Substitutions in a nanobody against a TlpA family protein

The target was a TlpA disulfide reductase family protein from Oxalobacteraceae. Its binding site was a largely hydrophobic surface formed by strands, helices and loops, with some polar side chains and backbone groups available for hydrogen bonding.

Target sequence: MTMTLPDSKGQPQKLSQWQGKFLVVNFWATWCAPCVQEMPELSALQNELAAKNIQLLGLGIDSPGNIAEFAEKYKITYPLFAAGMEGTELSRQLGNQAGGLPFTVLIAPDGSLVKSYLGRLKMDELRADITKLTM

Starting nanobody sequence: QVQLQESGGGLVQPGGSLRLSCAASGSVLLFLLMGWYRQAPGKQREQVATIALAGRTNYADSVKGRFTISRDNAKNTVYLQMNSLKPEDTAVYYCNALSLSPSQYLENSWGQGTQVTVSS

Backbone model:
Amino acid sequence: MTMTLPDSKGQPQKLSQWQGKFLVVNFWATWCAPCVQEMPELSALQNELAAKNIQLLGLGIDSPGNIAEFAEKYKITYPLFAAGMEGTELSRQLGNQAGGLPFTVLIAPDGSLVKSYLGRLKMDELRADITKLTM
Amino acid sequence: QVQLQESGGGLVQPGGSLRLSCAASGSVLLFLLMGWYRQAPGKQREQVATIALAGRTNYADSVKGRFTISRDNAKNTVYLQMNSLKPEDTAVYYCNALSLSPSQYLENSWGQGTQVTVSS
Repeated sequence: MTMTLPDSKGQPQKLSQWQGKFLVVNFWATWCAPCVQEMPELSALQNELAAKNIQLLGLGIDSPGNIAEFAEKYKITYPLFAAGMEGTELSRQLGNQAGGLPFTVLIAPDGSLVKSYLGRLKMDELRADITKLTM
Repeated sequence: QVQLQESGGGLVQPGGSLRLSCAASGSVLLFLLMGWYRQAPGKQREQVATIALAGRTNYADSVKGRFTISRDNAKNTVYLQMNSLKPEDTAVYYCNALSLSPSQYLENSWGQGTQVTVSS
């Protein structure tokens, strides 16, 4: 789905399909052992997140081929994007000064960062945080 | 494709102020990071300021306290308020965005640039 051009009245162009959603953005790579361990758990969680209008996204600091191969092998069903070297800089700008992986941020619908996690996620903690932050 | 259009450049006296604007349009799922870079003749392009979707900002040391980046998500526009301008701020200023595209890549997009000239 694509964003439309600005309308004739100069109104802001709407971001497409994910505007206004709570976002879980996960930075990962196929060579990152704790990333590989947590991603099937994240994939299993996605239906629960979607029911709460939460979009899970994976930004891979890896090649598109490696990401596609990983997704097929582990049946990852949430959207994965090839972020390359620019993904590392983006994670730093979002608070990951050390550049470690995995790194996960929760972004509220207004675009504010409401929580971040460095290192392997604990799914019960993530669920509790999401419940508290989406009330 | 994302298109970025800068405006607000011009000629200004030292100590003066300018406000640059960058309006974003086109096919994008989400803008994650927007910013300003500059390039003076004969020099490499350098980061001036960035602002993430989450509001976190980063500034080059040479502009801290003088420049302020801000973002209007409703208008998909990023601004750079430049105060206390110095001759060394003279450069072409480029808008940059990192966005999620429908083709599942993090897309790095650049504007065509706007000239800022600070001269006595």

None of these binders was made or tested, and all structures and binding effects were predicted. Residues are numbered sequentially along each chain, not by an antibody scheme.

In the starting model, the binder's CDR1 laid leucines against target residues including W18, L23, F81 and L90. CDR2 met the region around target Q93, L94 and L113, while CDR3 paired with the backbone of target A82. Each candidate was compared with the baseline, meaning the best design up to that point.

Candidate 1. Introduced into the binder, L29F gave a predicted affinity that was severely compromised. Binder L29, in CDR1, had rested against target Q17, W18 and F81, and with phenylalanine the complex could not be modelled reliably. Aromatic neighbours can make an added ring look attractive, but this space probably could not take its bulk. Leucine stayed.

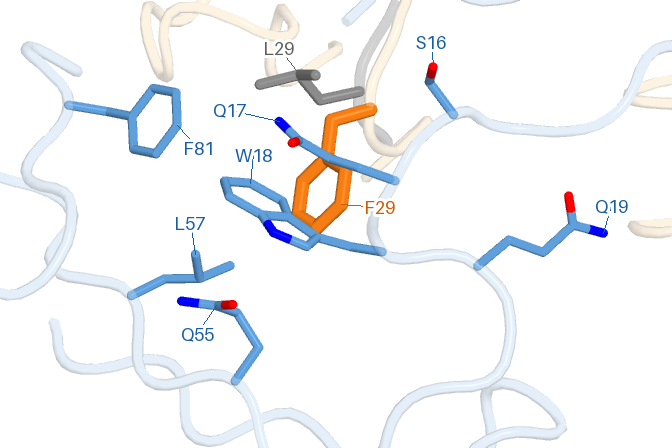
L29F overlaid on the baseline pose, with the old side chain gray, the new one orange and target residues including Q17, W18 and F81 blue. These views use one predicted model apiece and draw its polar contacts as dashes; only those that persist from model to model count as bonds in the text.

Candidate 2. In comparison to the baseline, the binder carrying L32K showed a large loss of predicted affinity. Binder L32, in CDR1, had lain against target L90, whereas the variant had no dependable binding pose. Burying a charge is costly without a polar partner, which likely explained the result. The substitution was dropped.

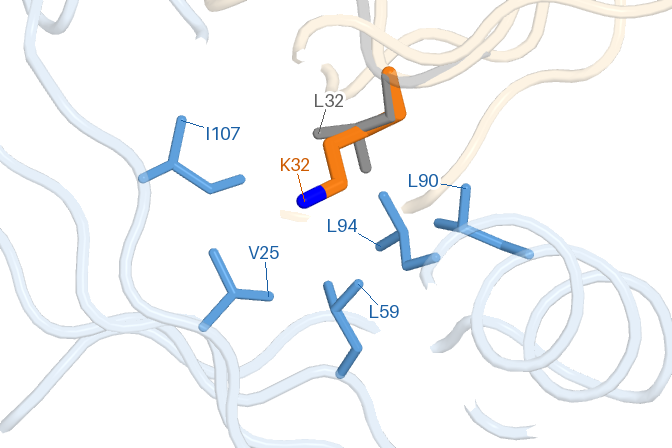
L32K overlaid on the baseline pose, near target L59, L90 and L94.

Candidate 3. The L33T variant was predicted to bind the target far worse. Binder L33, in CDR1, had pressed against target Q93, and with threonine the binder's placement became uncertain. The shorter, more polar side chain may have failed to cover the glutamine's methylene groups. Leucine was retained.

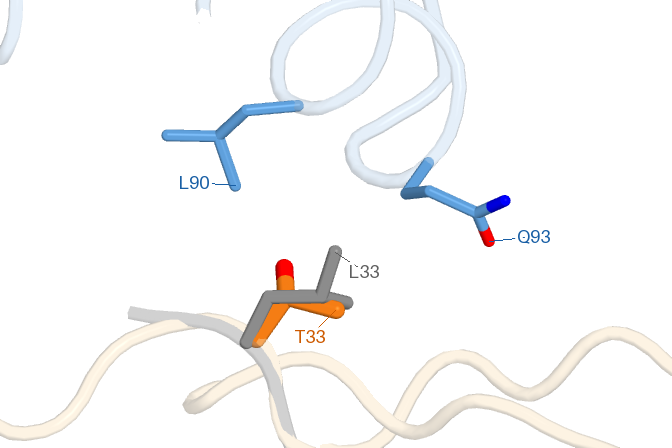
L33T overlaid on the baseline pose, beside target L90 and Q93.

Candidate 4. When R56S was applied to the binder, computed binding stayed about flat. Binder R56, in CDR2, had leaned on target L94 and G95, while serine instead formed a hydrogen bond to the backbone of target Q93. The new bond seemed to offset the lost packing. With no clear gain, the starting design remained the baseline.

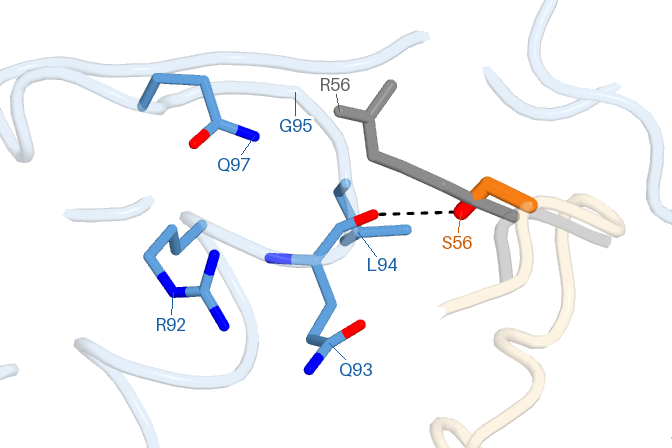
R56S with target Q93, L94 and G95.

Candidate 5. Against the baseline, the L30M variant won on predicted affinity. Binder L30, in CDR1, had contacted target L23. Methionine kept that contact and also reached target W18, and the pose shifted. Its longer, flexible side chain probably suited the space, and sulfur often sits favorably against aromatic rings. L30M was carried forward.

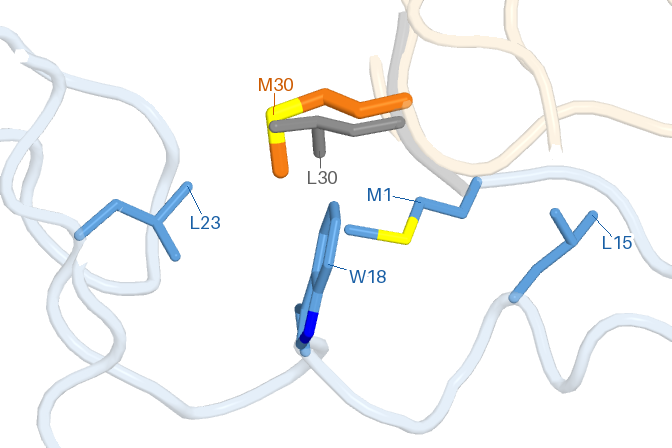
L30M with target L15, W18 and L23.

Candidate 6. Introduced into the binder, L53I improved the predicted affinity. In the baseline, binder L53 of CDR2 had sat against target G111, whereas isoleucine only grazed target L94, I107 and G111. The pose shifted, binder L33 lost a contact with target L90, and binder A54 lost a backbone hydrogen bond with target G111. These contacts did not explain the gain. L53I joined L30M in the baseline.

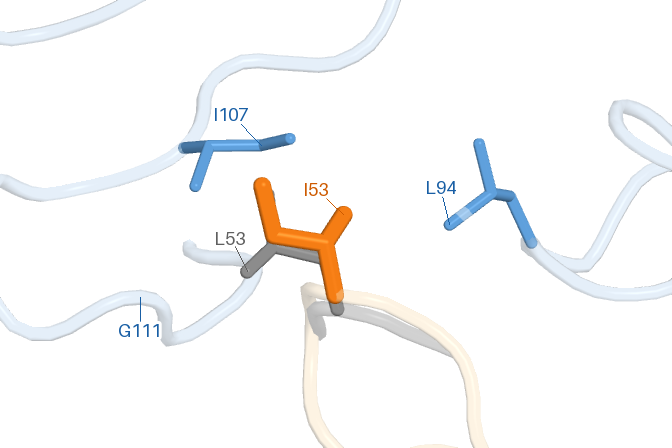
L53I with target L94, I107 and G111.

Candidate 7. In comparison to the baseline, the binder carrying F31L showed a loss of predicted affinity. Binder F31, in CDR1, had only brushed target L15. Leucine met it more fully, and binder N76 also reached it as the pose moved. However, binder N58 lost its hydrogen bond and packing with target Q93, and binder Q104 lost its bond to the backbone of target L80. These distant losses apparently outweighed the local gain, and phenylalanine stayed.

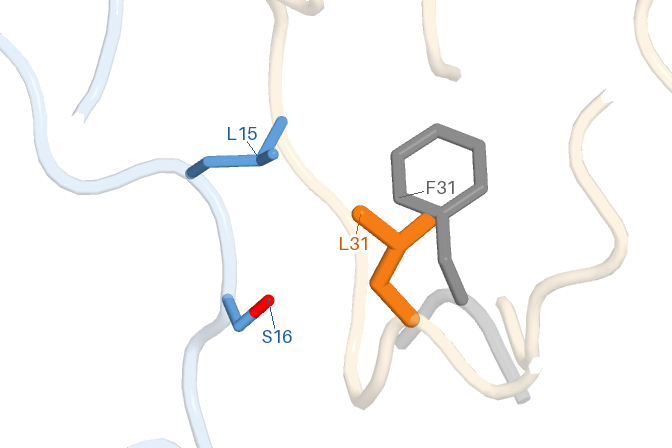
F31L with target L15 and S16.

Candidate 8. The L100Y variant was expected to bind the target much more weakly. Binder L100, in CDR3, had nestled among target W18, L59 and F81, and no reliable complex emerged with tyrosine. Its ring may have crowded this hydrophobic pocket, or its hydroxyl may have lacked a partner. The baseline was unchanged.

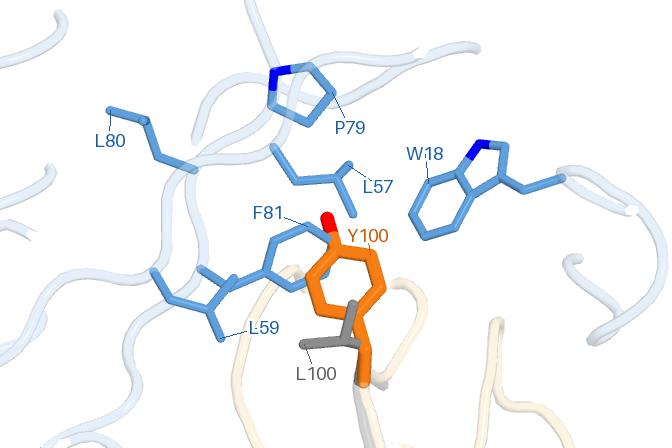
L100Y overlaid on the baseline pose, among target W18, L59 and F81.

Candidate 9. When M30G was applied to the binder, predicted binding fell steeply. Binder M30 had by then been touching target L15, W18 and L23, and the glycine variant could not be placed with confidence. Removing the side chain probably left a cavity and may have loosened CDR1. Methionine was kept.

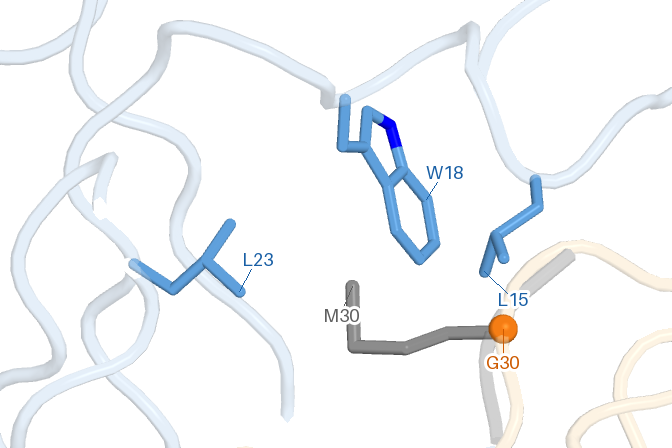
M30G overlaid on the baseline pose, near target L15, W18 and L23.

Candidate 10. Against the baseline, the L32D variant lost heavily on predicted affinity. Where binder L32 had met target L90, aspartate gave no trustworthy pose. Since both a positive and a negative charge had now failed, the likely problem was placing any charge on this nonpolar patch. L32D was discarded.

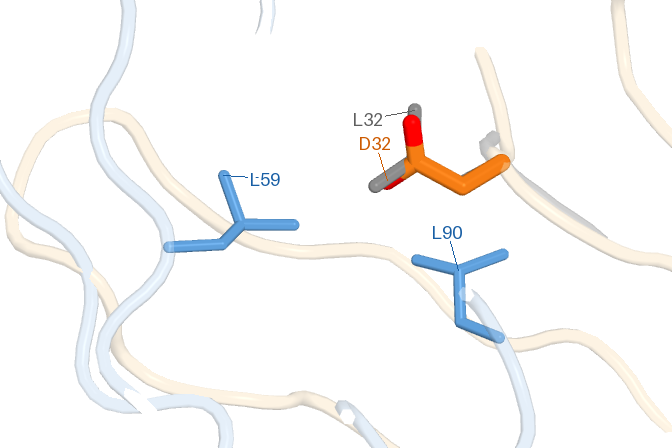
L32D overlaid on the baseline pose, beside target L59 and L90.

Candidate 11. Introduced into the binder, L106I compromised the predicted affinity. At this CDR3 position, isoleucine preserved the backbone hydrogen bond with target A82 and the contact with target A83, but lost the one with target E86. Binder Q104 also lost its bond to the backbone of target L80. Branching closer to the main chain probably altered the loop's fit. Leucine stayed.

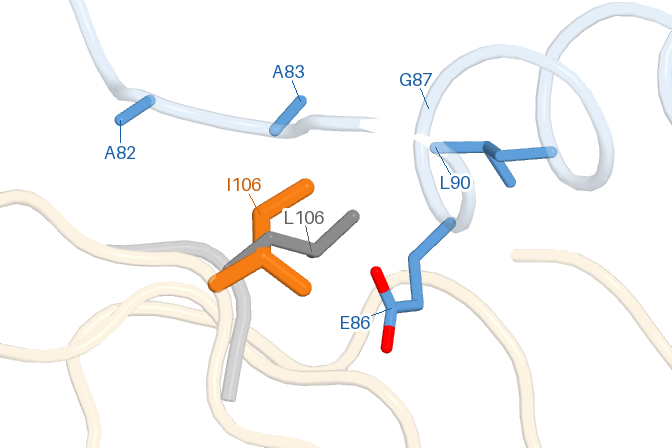
L106I with target A82, A83 and E86.

Candidate 12. In comparison to the baseline, the binder carrying L32I showed a severe loss of computed affinity. Binder L32 had contacted target L90, but the isoleucine variant had no well-defined pose. Because the two residues are hydrophobic isomers, shape appeared to matter here too, with branching at the beta carbon a plausible obstacle. The substitution was not kept.

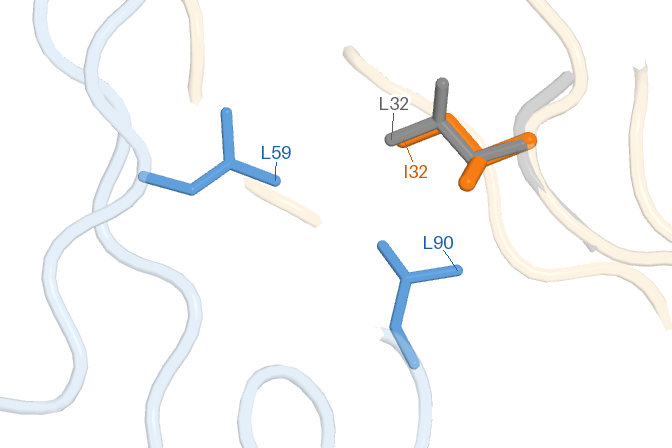
L32I overlaid on the baseline pose, beside target L59 and L90.

Candidate 13. The Y105F variant was predicted to bind the target worse. At this position in the binder's CDR3, both rings lay against target P64 and A82. The contacts therefore did not reveal why removing the hydroxyl mattered. Tyrosine was retained.

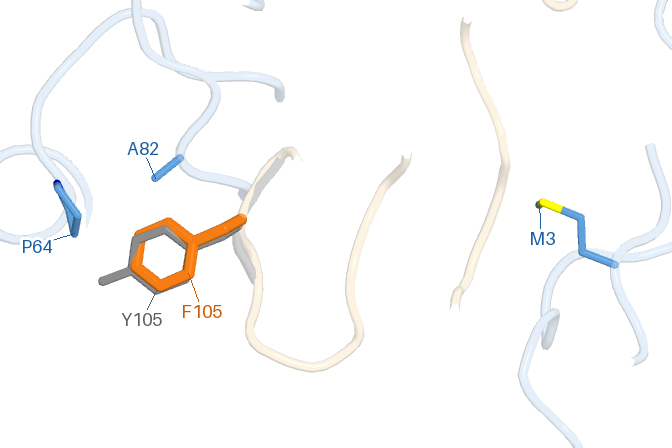
Y105F with target M3, P64 and A82.

Candidate 14. When A54G was applied to the binder, predicted binding went up. Binder A54, in CDR2, had rested on target L113, whereas glycine made backbone-to-backbone hydrogen bonds with target G111 and L113. Losing the methyl group probably let the loop approach more closely or turn more freely. Elsewhere, binder I53 and Q104 gained contacts with target I107 and M3, respectively, while binder N58 and L106 lost packing against target Q93 and E86. A54G entered the baseline.

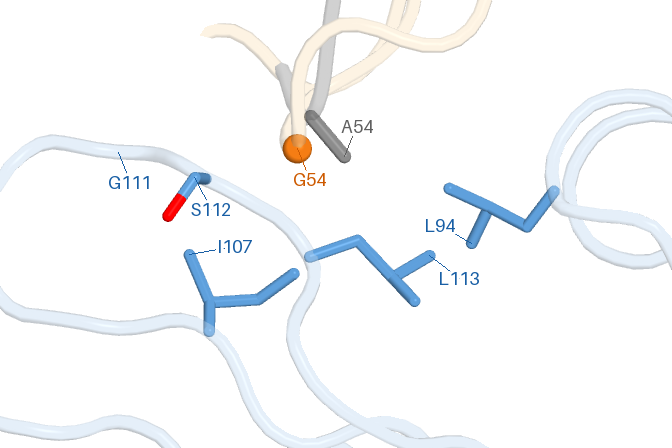
A54G with target G111, S112 and L113.

Candidate 15. Against the baseline, the L32M variant won on predicted affinity. Methionine kept this CDR1 position against target L90. Binder L100 gained a contact with target L59, binder L106 regained target E86, and binder Y105 replaced Q104 against target M3, although binder V28 lost touch with target L15. An uncharged, unbranched side chain may have let the neighbouring loops settle better, consistent with the failures of lysine, aspartate and isoleucine. L32M was carried forward.

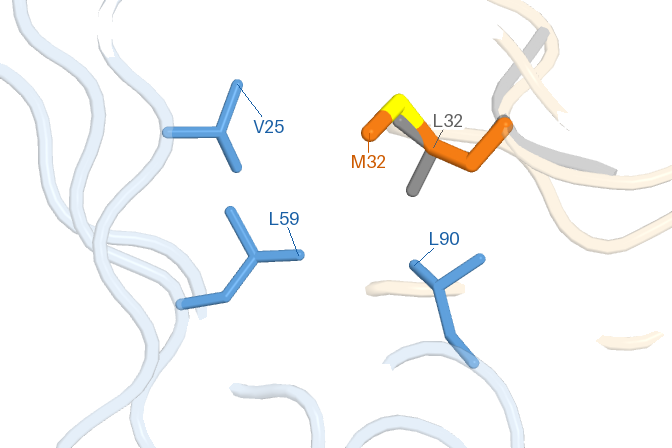
L32M with target V25, L59 and L90.

Candidate 16. Introduced into the binder, L106N gave a greatly reduced predicted affinity. Binder L106 had bonded to the backbone of target A82 while its side chain covered target A83, E86 and L90. With asparagine, no convincing complex was found. A polar amide was presumably a poor replacement for that nonpolar packing, and leucine stayed.

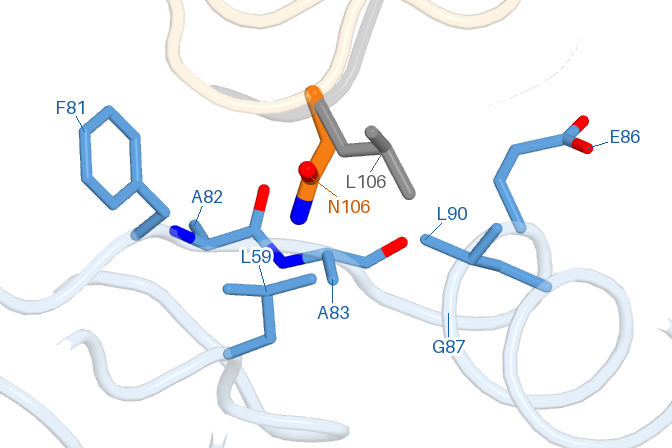
L106N overlaid on the baseline pose, among target A82, A83, E86 and L90.

The best design overall carried L30M/L32M/L53I/A54G and was predicted to bind far better than the start, with a confidently modelled interface.

Final sequence: QVQLQESGGGLVQPGGSLRLSCAASGSVLMFMLMGWYRQAPGKQREQVATIAIGGRTNYADSVKGRFTISRDNAKNTVYLQMNSLKPEDTAVYYCNALSLSPSQYLENSWGQGTQVTVSS

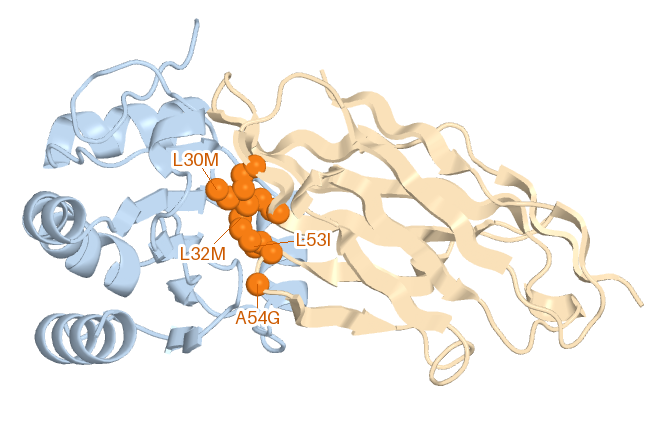
The whole final complex, with the target pale blue, the binder pale orange and the side chains that differ from the start as orange spheres.

For this target, the predictions favored closely fitted nonpolar side chains in CDR1 and CDR3. Leucine was preferred at binder positions 29 and 100, around target F81, at 33, against target Q93, and at 106, over target A83, E86 and L90. Methionine was preferred at binder position 30, against target W18 and L23, and at 32, against target L90. Binder F31, I53 and Y105 also beat their alternatives, for less certain reasons.

The favored model surrounded this packing with hydrogen bonds. Binder G54 paired with the backbone of target G111 and L113, and binder Q104 and L106 with that of target A82. Binder Q47, T50, R56 and N58 bonded to target Q93, and binder N108 to target E86, although of these only R56 was varied, and serine did about as well.

The predictions disfavored charge or beta branching at binder position 32, aromatic bulk at 29 and 100, glycine at 30, and small polar residues at 33 and 106. Even exchanging leucine for isoleucine depended on the site: it raised predicted affinity at 53 but lowered it at 32 and 106.